Engineer: The target is a carboxymuconolactone decarboxylase family protein from Pseudomonas, possibly just one domain of it: MRKQRTSQSRILNRHPVESLKHLIHLRASQINQCGFCVKMHTREAREANETNERLDRLIVWRHVSDFTSAERAALAWTDQLLSAFHRAITSGSTTTLTVMLAQEISTALKG

The starting design is a nanobody: EVQLVESGGGLVQAGGSLRLSCVASGITISTRPMAWYRQPPGNERDWVATILIYTSDAADSVKGRFTVSRDNAKNTLYLQMNSLEPEDTATYYCWDLLSEIWGQGTLVTVSS

Folding the sequences together gives this model.
């Protein structure tokens, strides 16, 4: 009896734009250190056919090969933008900034 | 050297409008993430609005009343403030996200 399975086989039909939005939301949740947000966005990503391997390794996305060059560019942008906002000592909610970032990247992909 | 110079502040009655300007030098703002913050007297600095390349948004307290925009030919960022309220009284700061440079601020006072 032979089993043939790869870690990526269960993600054959994920939508590239939707997948990227979920990665951005989850990464933003990690940077914002929001435990509830991490739980929620991880669940949403799994429901959109994201793999456990990519979700587990998102926290170290710079050091693994699981993400495409487009995904890595978006993650780098997310890291830079949110880190700068956190340094700016804002009293505002970072939830709005996270949604804004996801929309920015979605728009850039359509252009 | 990056410099940001805000202007357009002043005294205005509640319900009035002002447009703030932030003239940039040392950078070209056309594709840069830029933001407006404000510091009410005796309080912490608060986020007001951010503009990216394709999107912009504002804090819930000013959404629908304040609009951020830029004029690339003048290398200038704008904050259009409508329906001003006394709680909008603050020093308003322009901020360049990539250089993390702040302007010196412009005072807006809204009287009832």
């Amino acid at each position: 009896m032979r089993k043939q399975r790869t870690s990526q086989s269960r993600i054959l039909n994920r939508h590239p734009v939707e997948s990227l939005k979920h990665l951005i939301h989850l990464r933003a949740s990690q940077i914002n250190q929001c435990g509830f947000c991490v739980k929620m966005h991880t669940r949403e990503a799994r429901e959109a056919n994201e793999t456990n391997e990519r979700l587990d390794r998102l926290i170290v996305w710079r050091h693994v090969s699981d993400f495409t060059s487009a995904e890595r560019a978006a993650l780098a942008w997310t890291d830079q933008l949110l880190s700068a906002f956190h340094r700016a000592i804002t009293s505002g909610s970072t939830t709005t900034l996270t949604v804004m970032l996801a929309q920015e990247i979605s728009t850039a992909l359509k252009g | 050297e990056v410099q940001l110079v805000e202007s357009g502040g002043g005294l205005v009655q509640a319900g009035g409008s002002l447009r703030l300007s932030c003239v940039a030098s040392g950078i070209t703002i056309s594709t840069r993430p830029m933001a407006w913050y404000r510091q009410p007297p005796g309080n912490e600095r608060d986020w007001v609005a951010t503009i990216l390349i394709y999107t912009s948004d504002a804090a819930d307290s000013v959404k629908g009343r304040f609009t951020v925009s830029r004029d690339n030919a003048k290398n200038t960022l704008y904050l259009q403030m409508n329906s001003l309220e006394p709680e909008d009284t603050a020093t308003y700061y322009c901020w360049d996200l990539l250089s993390e440079i702040w302007g010196q601020g412009t005072l807006v006072t809204v009287s009832s």

How does it sit?

Analyst: It lies across a mostly helical surface. Numbering sequentially along each chain, the binder's CDR2 runs along target Met100 to Ala108 and hydrogen-bonds to Glu104. CDR3 covers target Leu81, Ala84 and Phe85 and forms a salt bridge with Arg87, while the framework reaches target Ala88, Ser91, Thr96 and Leu97. Every structure and outcome here comes from computer prediction, with nothing measured in an assay.

Engineer: Take L52M with I53R, in CDR2. Binder Leu52 rests against target Leu81, Met100 and Glu104, and the Ile53 backbone hydrogen-bonds to that glutamate. What happens?

Analyst: Predicted binding is improved, and this mutant becomes the parent sequence. Met52 keeps those neighbors and adds target Phe85, while Arg53 retains the backbone bond. Flexible methionine may fit the hydrophobic patch better, and arginine may suit the nearby negative charge, but their contributions can't be separated.

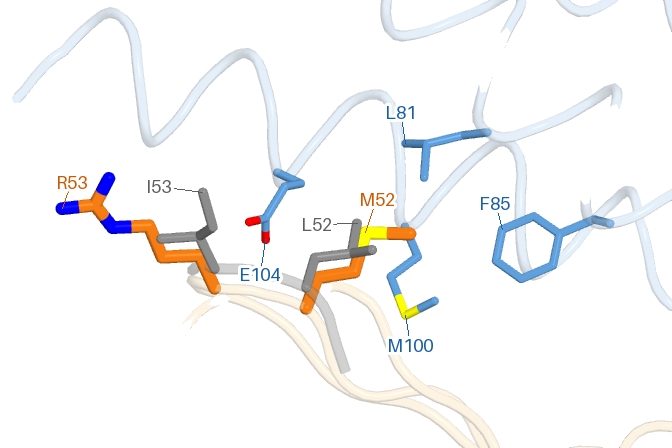
L52M and I53R near target Leu81, Phe85, Met100 and Glu104, with old side chains gray, new ones orange and target residues blue. Dashes in these pictures mark polar contacts in a single prediction; the text follows the consensus of the predictions, so the two can differ.

Engineer: What about S99N? Binder Ser99, in CDR3, has no stable contact with the target.

Analyst: It ranks far worse and is dropped. Asn99 finds no partner either, and binder Leu97 loses target Ala84. The contacts hardly explain so large a fall; perhaps the loop's shape changes.

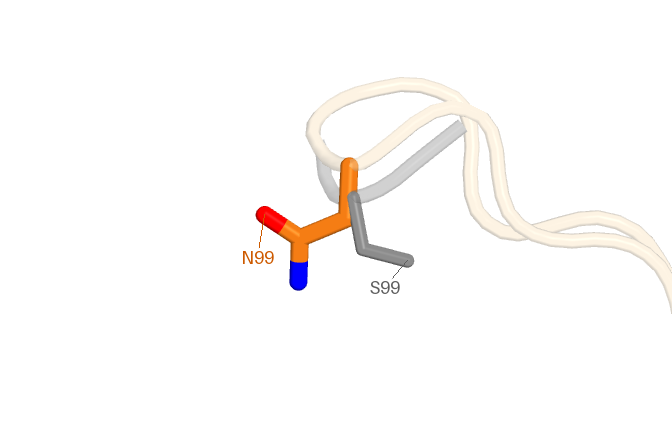
S99N, with no target residue close enough to draw.

Engineer: And T55H? Binder Thr55 touches target Gln103 and Glu104, hydrogen-bonding to the latter through backbone and side chain.

Analyst: Predicted binding is essentially unchanged, so threonine stays. His55 preserves the bonding to target Glu104 and lies against Gln103 and Thr107. Another polar side chain can apparently do the same job.

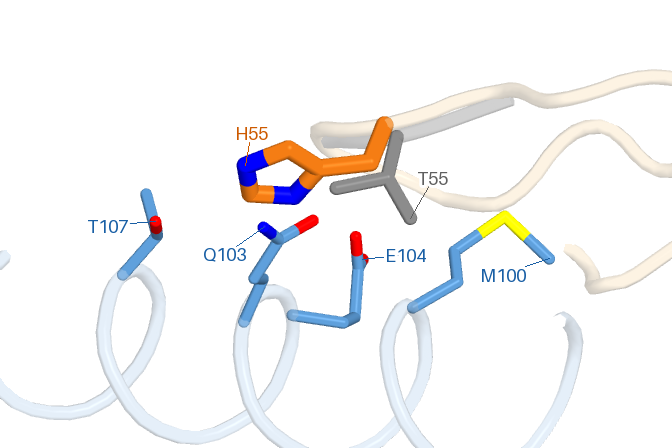
T55H beside target Met100, Gln103, Glu104 and Thr107.

Engineer: How do I29L and L97V fare? Binder Ile29, in CDR1, has no steady contact, while binder Leu97, in CDR3, sits against target Leu81, Ala84 and Phe85.

Analyst: The mutant outperforms the parent sequence in silico, and both edits carry forward. Leu29 stays off the target, and Val97 touches only target Phe85. A shorter side chain may let CDR3 settle more comfortably, though an indirect effect of Leu29 is possible.

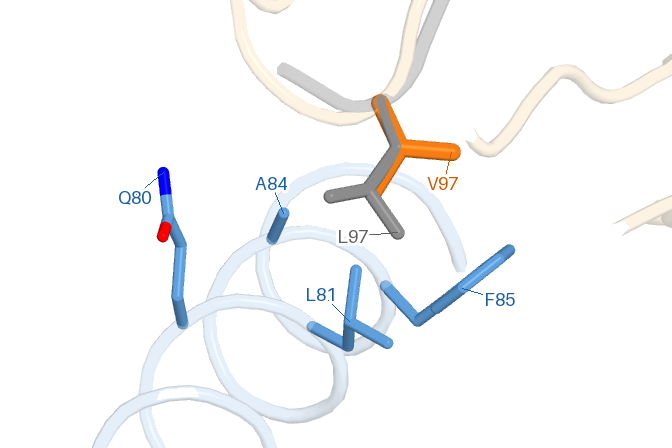
L97V with target Gln80, Leu81, Ala84 and Phe85.

Engineer: Consider Y54Q. Binder Tyr54 lies along target Glu104, Thr107 and Ala108, with a backbone hydrogen bond to Glu104.

Analyst: That is a poorer predicted binder, so tyrosine remains. Gln54 holds the backbone bond but leans only on target Thr107, and binder Trp47 and Thr55 lose target Ile89 and Gln103, respectively. The broad ring probably covers this helix better than a slim polar chain.

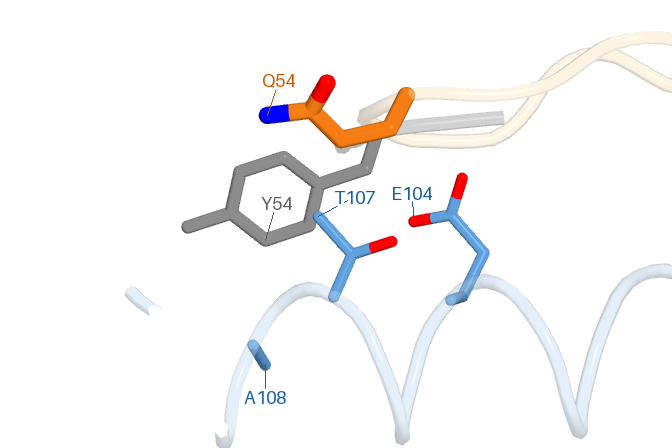
Y54Q against target Glu104, Thr107 and Ala108.

Engineer: Suppose R53I and V97L restore those starting residues. Binder Arg53 bonds to target Glu104 through its backbone, and Val97 touches target Phe85.

Analyst: The calculation strongly disfavors the pair, and neither is kept. Ile53 retains the bond, but binder Leu97 meets target Leu81 instead of Phe85. Binder Tyr37 and Trp47 lose target Ile89, and Thr50 loses target Phe85. Leucine may shift the binder's seating, although losing arginine could matter too.

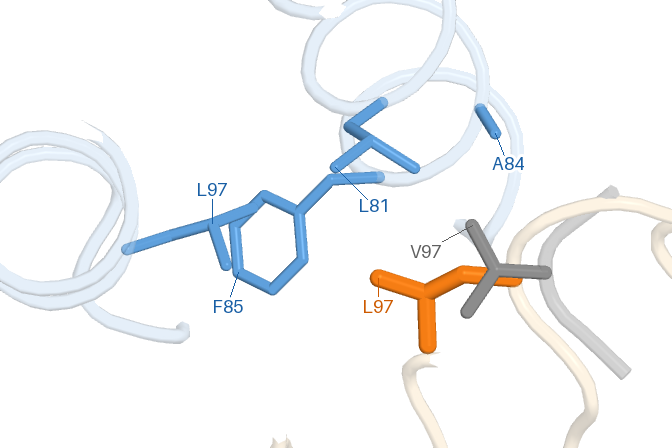
V97L among target Leu81, Ala84, Phe85 and Leu97.

Engineer: What do T50K and D57V do? In CDR2, binder Thr50 contacts target Phe85 and Met100, and Asp57 contacts target Thr96.

Analyst: They rank much worse and are discarded. The prediction no longer places the binder reliably, so there are no new contacts to read. A long, charged lysine plausibly clashes with the hydrophobic patch, but valine may share the blame.

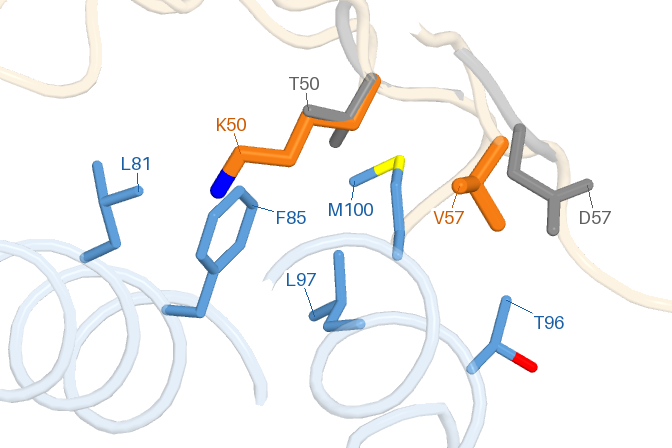
T50K and D57V overlaid on the earlier pose, near target Leu81, Phe85, Thr96, Leu97 and Met100.

Engineer: And D57G alone, removing the binder side chain that touches target Thr96?

Analyst: This is a better predicted binder and becomes the parent sequence. Gly57 only grazes target Met100, and binder Pro33 loses target Trp77. Added contact doesn't explain the gain; removing a charge beside a nonpolar surface, or freeing the backbone, might.

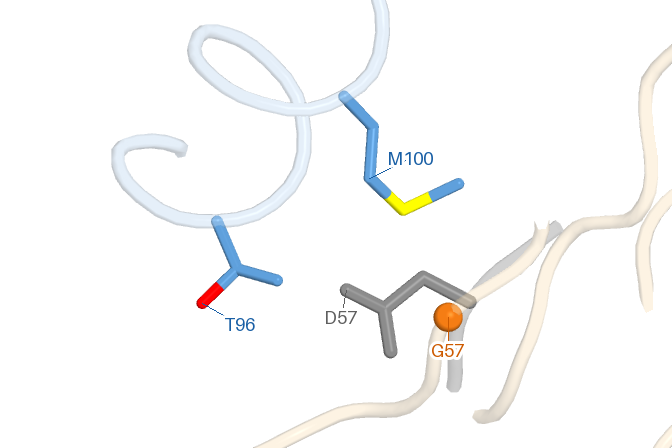
D57G next to target Thr96 and Met100.

Engineer: How about R53K with E100D? Binder Arg53 has its backbone bond to target Glu104, and binder Glu100 touches target Ala84 and forms the salt bridge with Arg87.

Analyst: Predicted binding is reduced, and the parent sequence stands. Lys53 keeps the bond, but Asp100 has no lasting contact. Binder Pro33 regains target Trp77, while Met52 loses target Leu101, a neighbor in the parent sequence. Aspartate seems too short for the salt bridge, though lysine may also cost something.

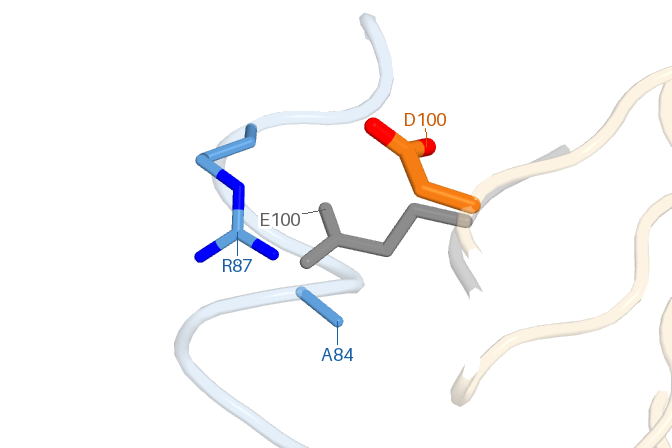
E100D with target Ala84 and Arg87.

Engineer: Take R53N and V97I, again replacing the binder's backbone partner for target Glu104 and its valine on target Phe85.

Analyst: The mutant underperforms in silico and is set aside. Asn53 maintains the bond and Ile97 reaches target Leu81 as well as Phe85, but binder Thr50 loses target Phe85 and Met52 loses target Leu101. Extra bulk at binder position 97 may displace CDR2, or arginine may be missed.

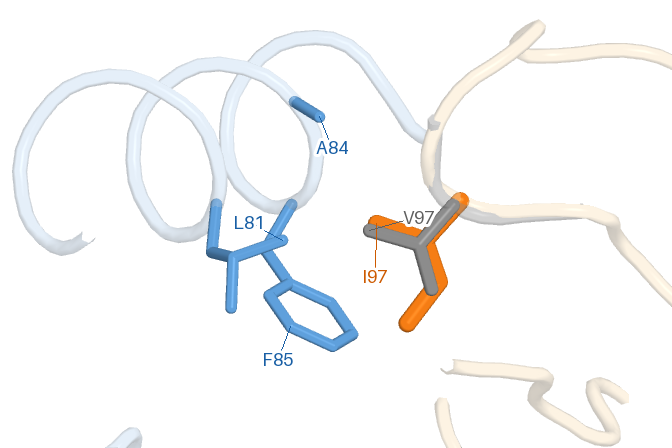
V97I facing target Leu81, Ala84 and Phe85.

Engineer: What of Y54P with L98G? Binder Tyr54 bonds to target Glu104 and covers Thr107 and Ala108, while Leu98, in CDR3, brushes target Gln80 and Leu81.

Analyst: Predicted binding is sharply reduced, with no dependable docking, so both are dropped. Proline lacks both the aromatic ring and a backbone NH to donate to the glutamate. Glycine could also loosen CDR3.

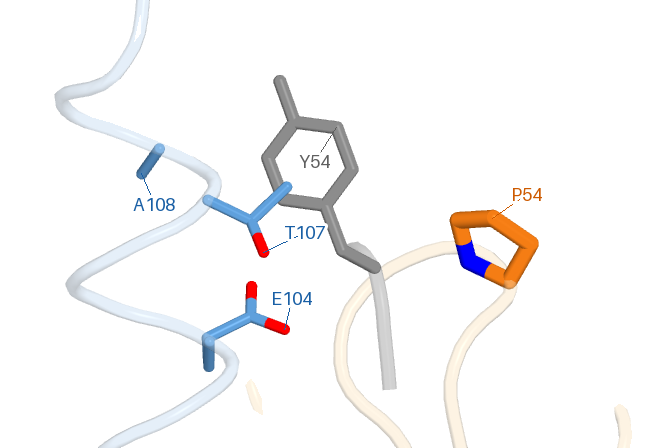
Y54P overlaid on the earlier pose, by target Glu104, Thr107 and Ala108.

Engineer: And T55R with S56K? Binder Thr55 touches target Gln103 and bonds to Glu104, and Ser56 just skims target Met100.

Analyst: The ranking is about level, so the parent sequence stays. Arg55 touches target Met100, Gln103 and Glu104 and keeps the backbone bond, but its side chain bonds to Thr107 instead. Lys56 still only skims target Met100. This edge seems to accommodate long polar residues without rewarding added positive charge.

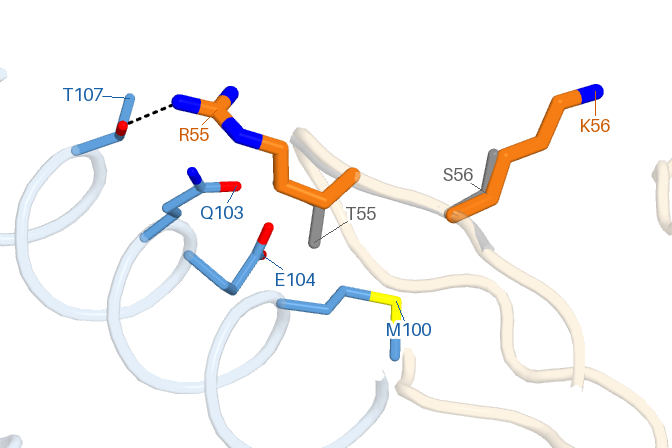
T55R and S56K along target Met100, Gln103, Glu104 and Thr107.

Engineer: Consider M52L with V97L. Binder Met52 now rests on target Leu101 and Glu104, and Val97 on target Phe85.

Analyst: That ranks far worse and isn't retained. Leu52 trades target Leu101 for Met100, binder Leu97 trades target Phe85 for Leu81 and Ala84, and binder Glu100 loses target Ala84. Both mutants carrying V97L fall steeply and lose its phenylalanine contact, which points toward valine without isolating it.

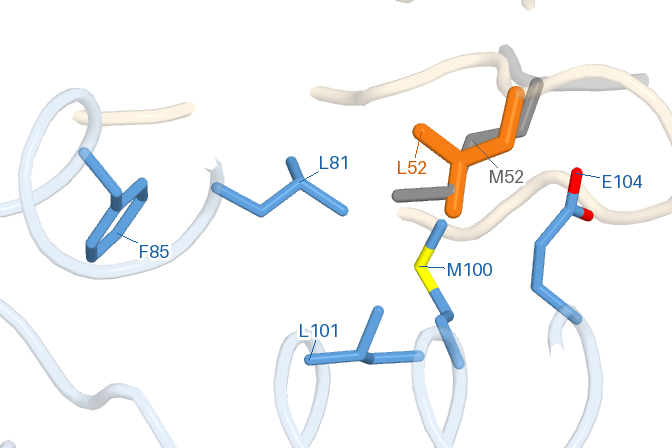
M52L amid target Leu81, Phe85, Met100, Leu101 and Glu104.

Engineer: What about M52Y and S56V, changing the binder's methionine on target Leu101 and Glu104 and its serine near target Met100?

Analyst: The calculation heavily disfavors them, and neither carries forward. The binder's placement becomes uncertain. A rigid tyrosine may be too large for the space methionine fills, though valine's part is unknown.

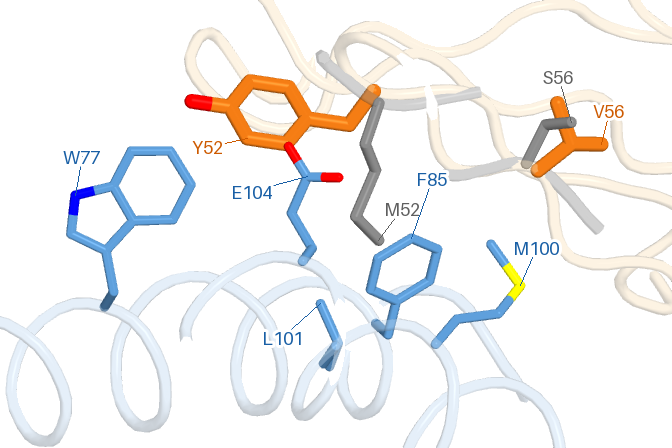
M52Y and S56V overlaid on the earlier pose, with target Trp77, Phe85, Met100, Leu101 and Glu104.

Engineer: How do T55V and G57F fare? Binder Thr55 touches target Gln103 and bonds to Glu104, and Gly57 lightly meets target Met100.

Analyst: This is a much poorer predicted binder, with no trustworthy binding arrangement, and it is dropped. Valine lacks threonine's hydrogen-bonding hydroxyl, and phenylalanine may crowd the helix. Either could be responsible.

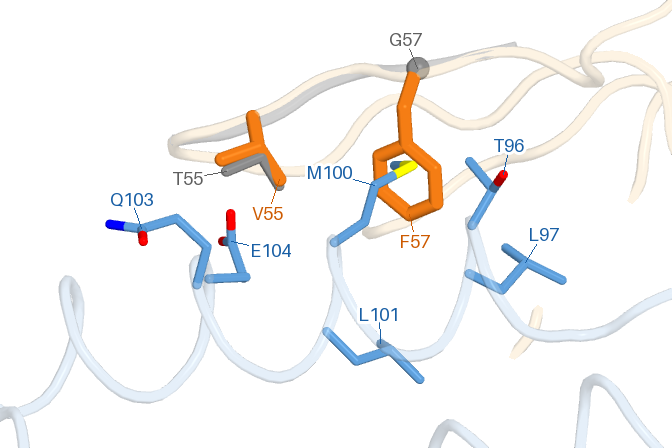
T55V and G57F overlaid on the earlier pose, near target Thr96, Leu97, Met100, Leu101, Gln103 and Glu104.

Engineer: And T50E by itself, where binder Thr50 meets target Phe85 and Met100?

Analyst: It underperforms badly in silico, leaving the complex ill-defined, so threonine stays. This edit alone suffices for the fall. Together with the lysine mutant, it suggests that this hydrophobic spot rejects long, charged side chains of either sign.

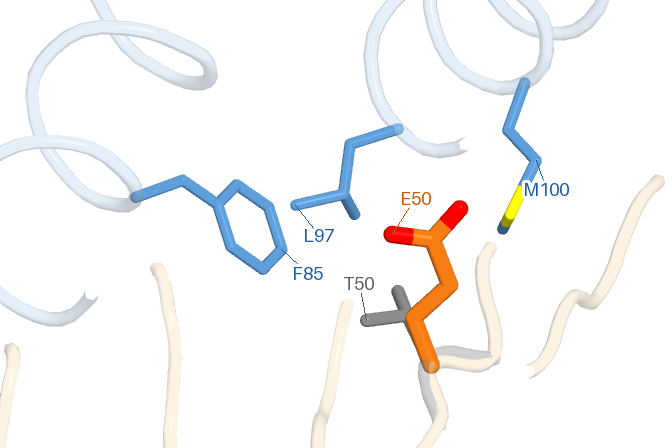
T50E overlaid on the earlier pose, facing target Phe85, Leu97 and Met100.

Engineer: Take Y54L with L98S. Binder Tyr54 spans target Glu104, Thr107 and Ala108, and Leu98 grazes target Gln80 and Leu81.

Analyst: The mutant ranks worse and is not kept. Leu54 preserves tyrosine's partners and backbone bond, while Ser98 makes no steady contact. The contacts explain little: leucine may cover the helix less fully, or serine may support CDR3 less well.

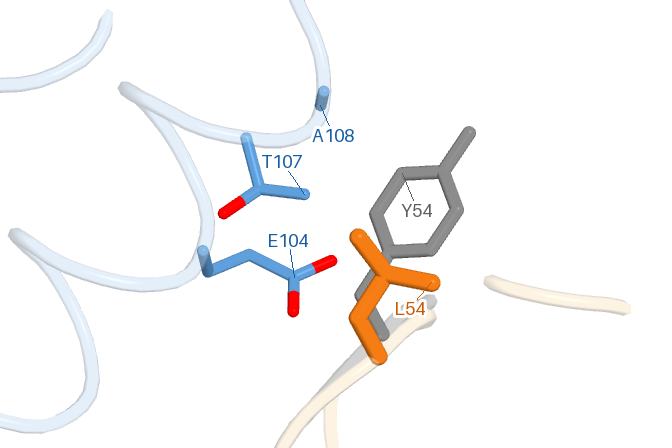
Y54L alongside target Glu104, Thr107 and Ala108.

Engineer: What about G57L with E100L? Binder Gly57 is close to target Met100, and binder Glu100 touches target Ala84 and pairs with Arg87.

Analyst: Predicted binding is greatly reduced, no clear pose emerges, and the parent sequence stands. Leucine at binder position 100 cannot form the salt bridge, and at 57 it may obstruct close approach. Their effects can't be untangled.

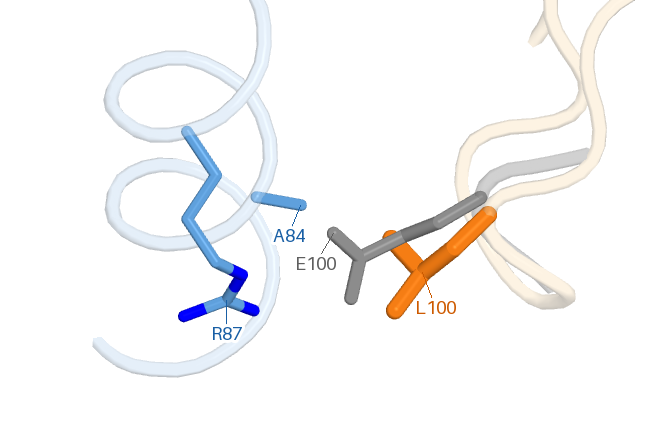
E100L overlaid on the earlier pose, by target Ala84 and Arg87.

Engineer: Which design comes out best overall?

Analyst: The one carrying I29L, L52M, I53R, D57G and L97V, which ranks far better than the start and has a confidently predicted interface: EVQLVESGGGLVQAGGSLRLSCVASGITLSTRPMAWYRQPPGNERDWVATIMRYTSGAADSVKGRFTVSRDNAKNTLYLQMNSLEPEDTATYYCWDVLSEIWGQGTLVTVSS

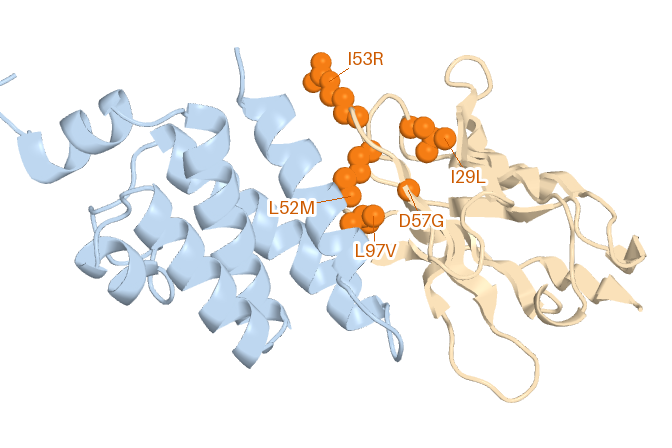
The whole final complex, with the target pale blue, the binder pale orange and side chains that differ from the start as orange spheres.

Engineer: So what does this target want from a binder?

Analyst: The predictions favor modest side chains around target Phe85, Met100 and Leu101: small, uncharged Thr50, flexible Met52, compact Val97 and minimal Gly57 on the binder. Target Glu104 anchors the backbone of binder residues 53 to 55, where the preferred combination is arginine, an aromatic tyrosine and a hydrogen-bonding residue such as threonine or histidine. Target Arg87 appears to need the full reach of binder Glu100. Binder Tyr37, Trp47, Trp95 and Trp102 supply aromatic surface and residues 44 to 46 meet the target's Thr90 and Ser91 loop, though no edit tests them.

The calculation disfavors glutamate at binder position 50, glutamine at 54 and asparagine at 99, even though 99 makes no steady contact. From paired edits, and so less certainly, it also argues against lysine at 50, proline at 54, extra bulk at 52, 57 or 97, and shortening or neutralizing the acid at 100.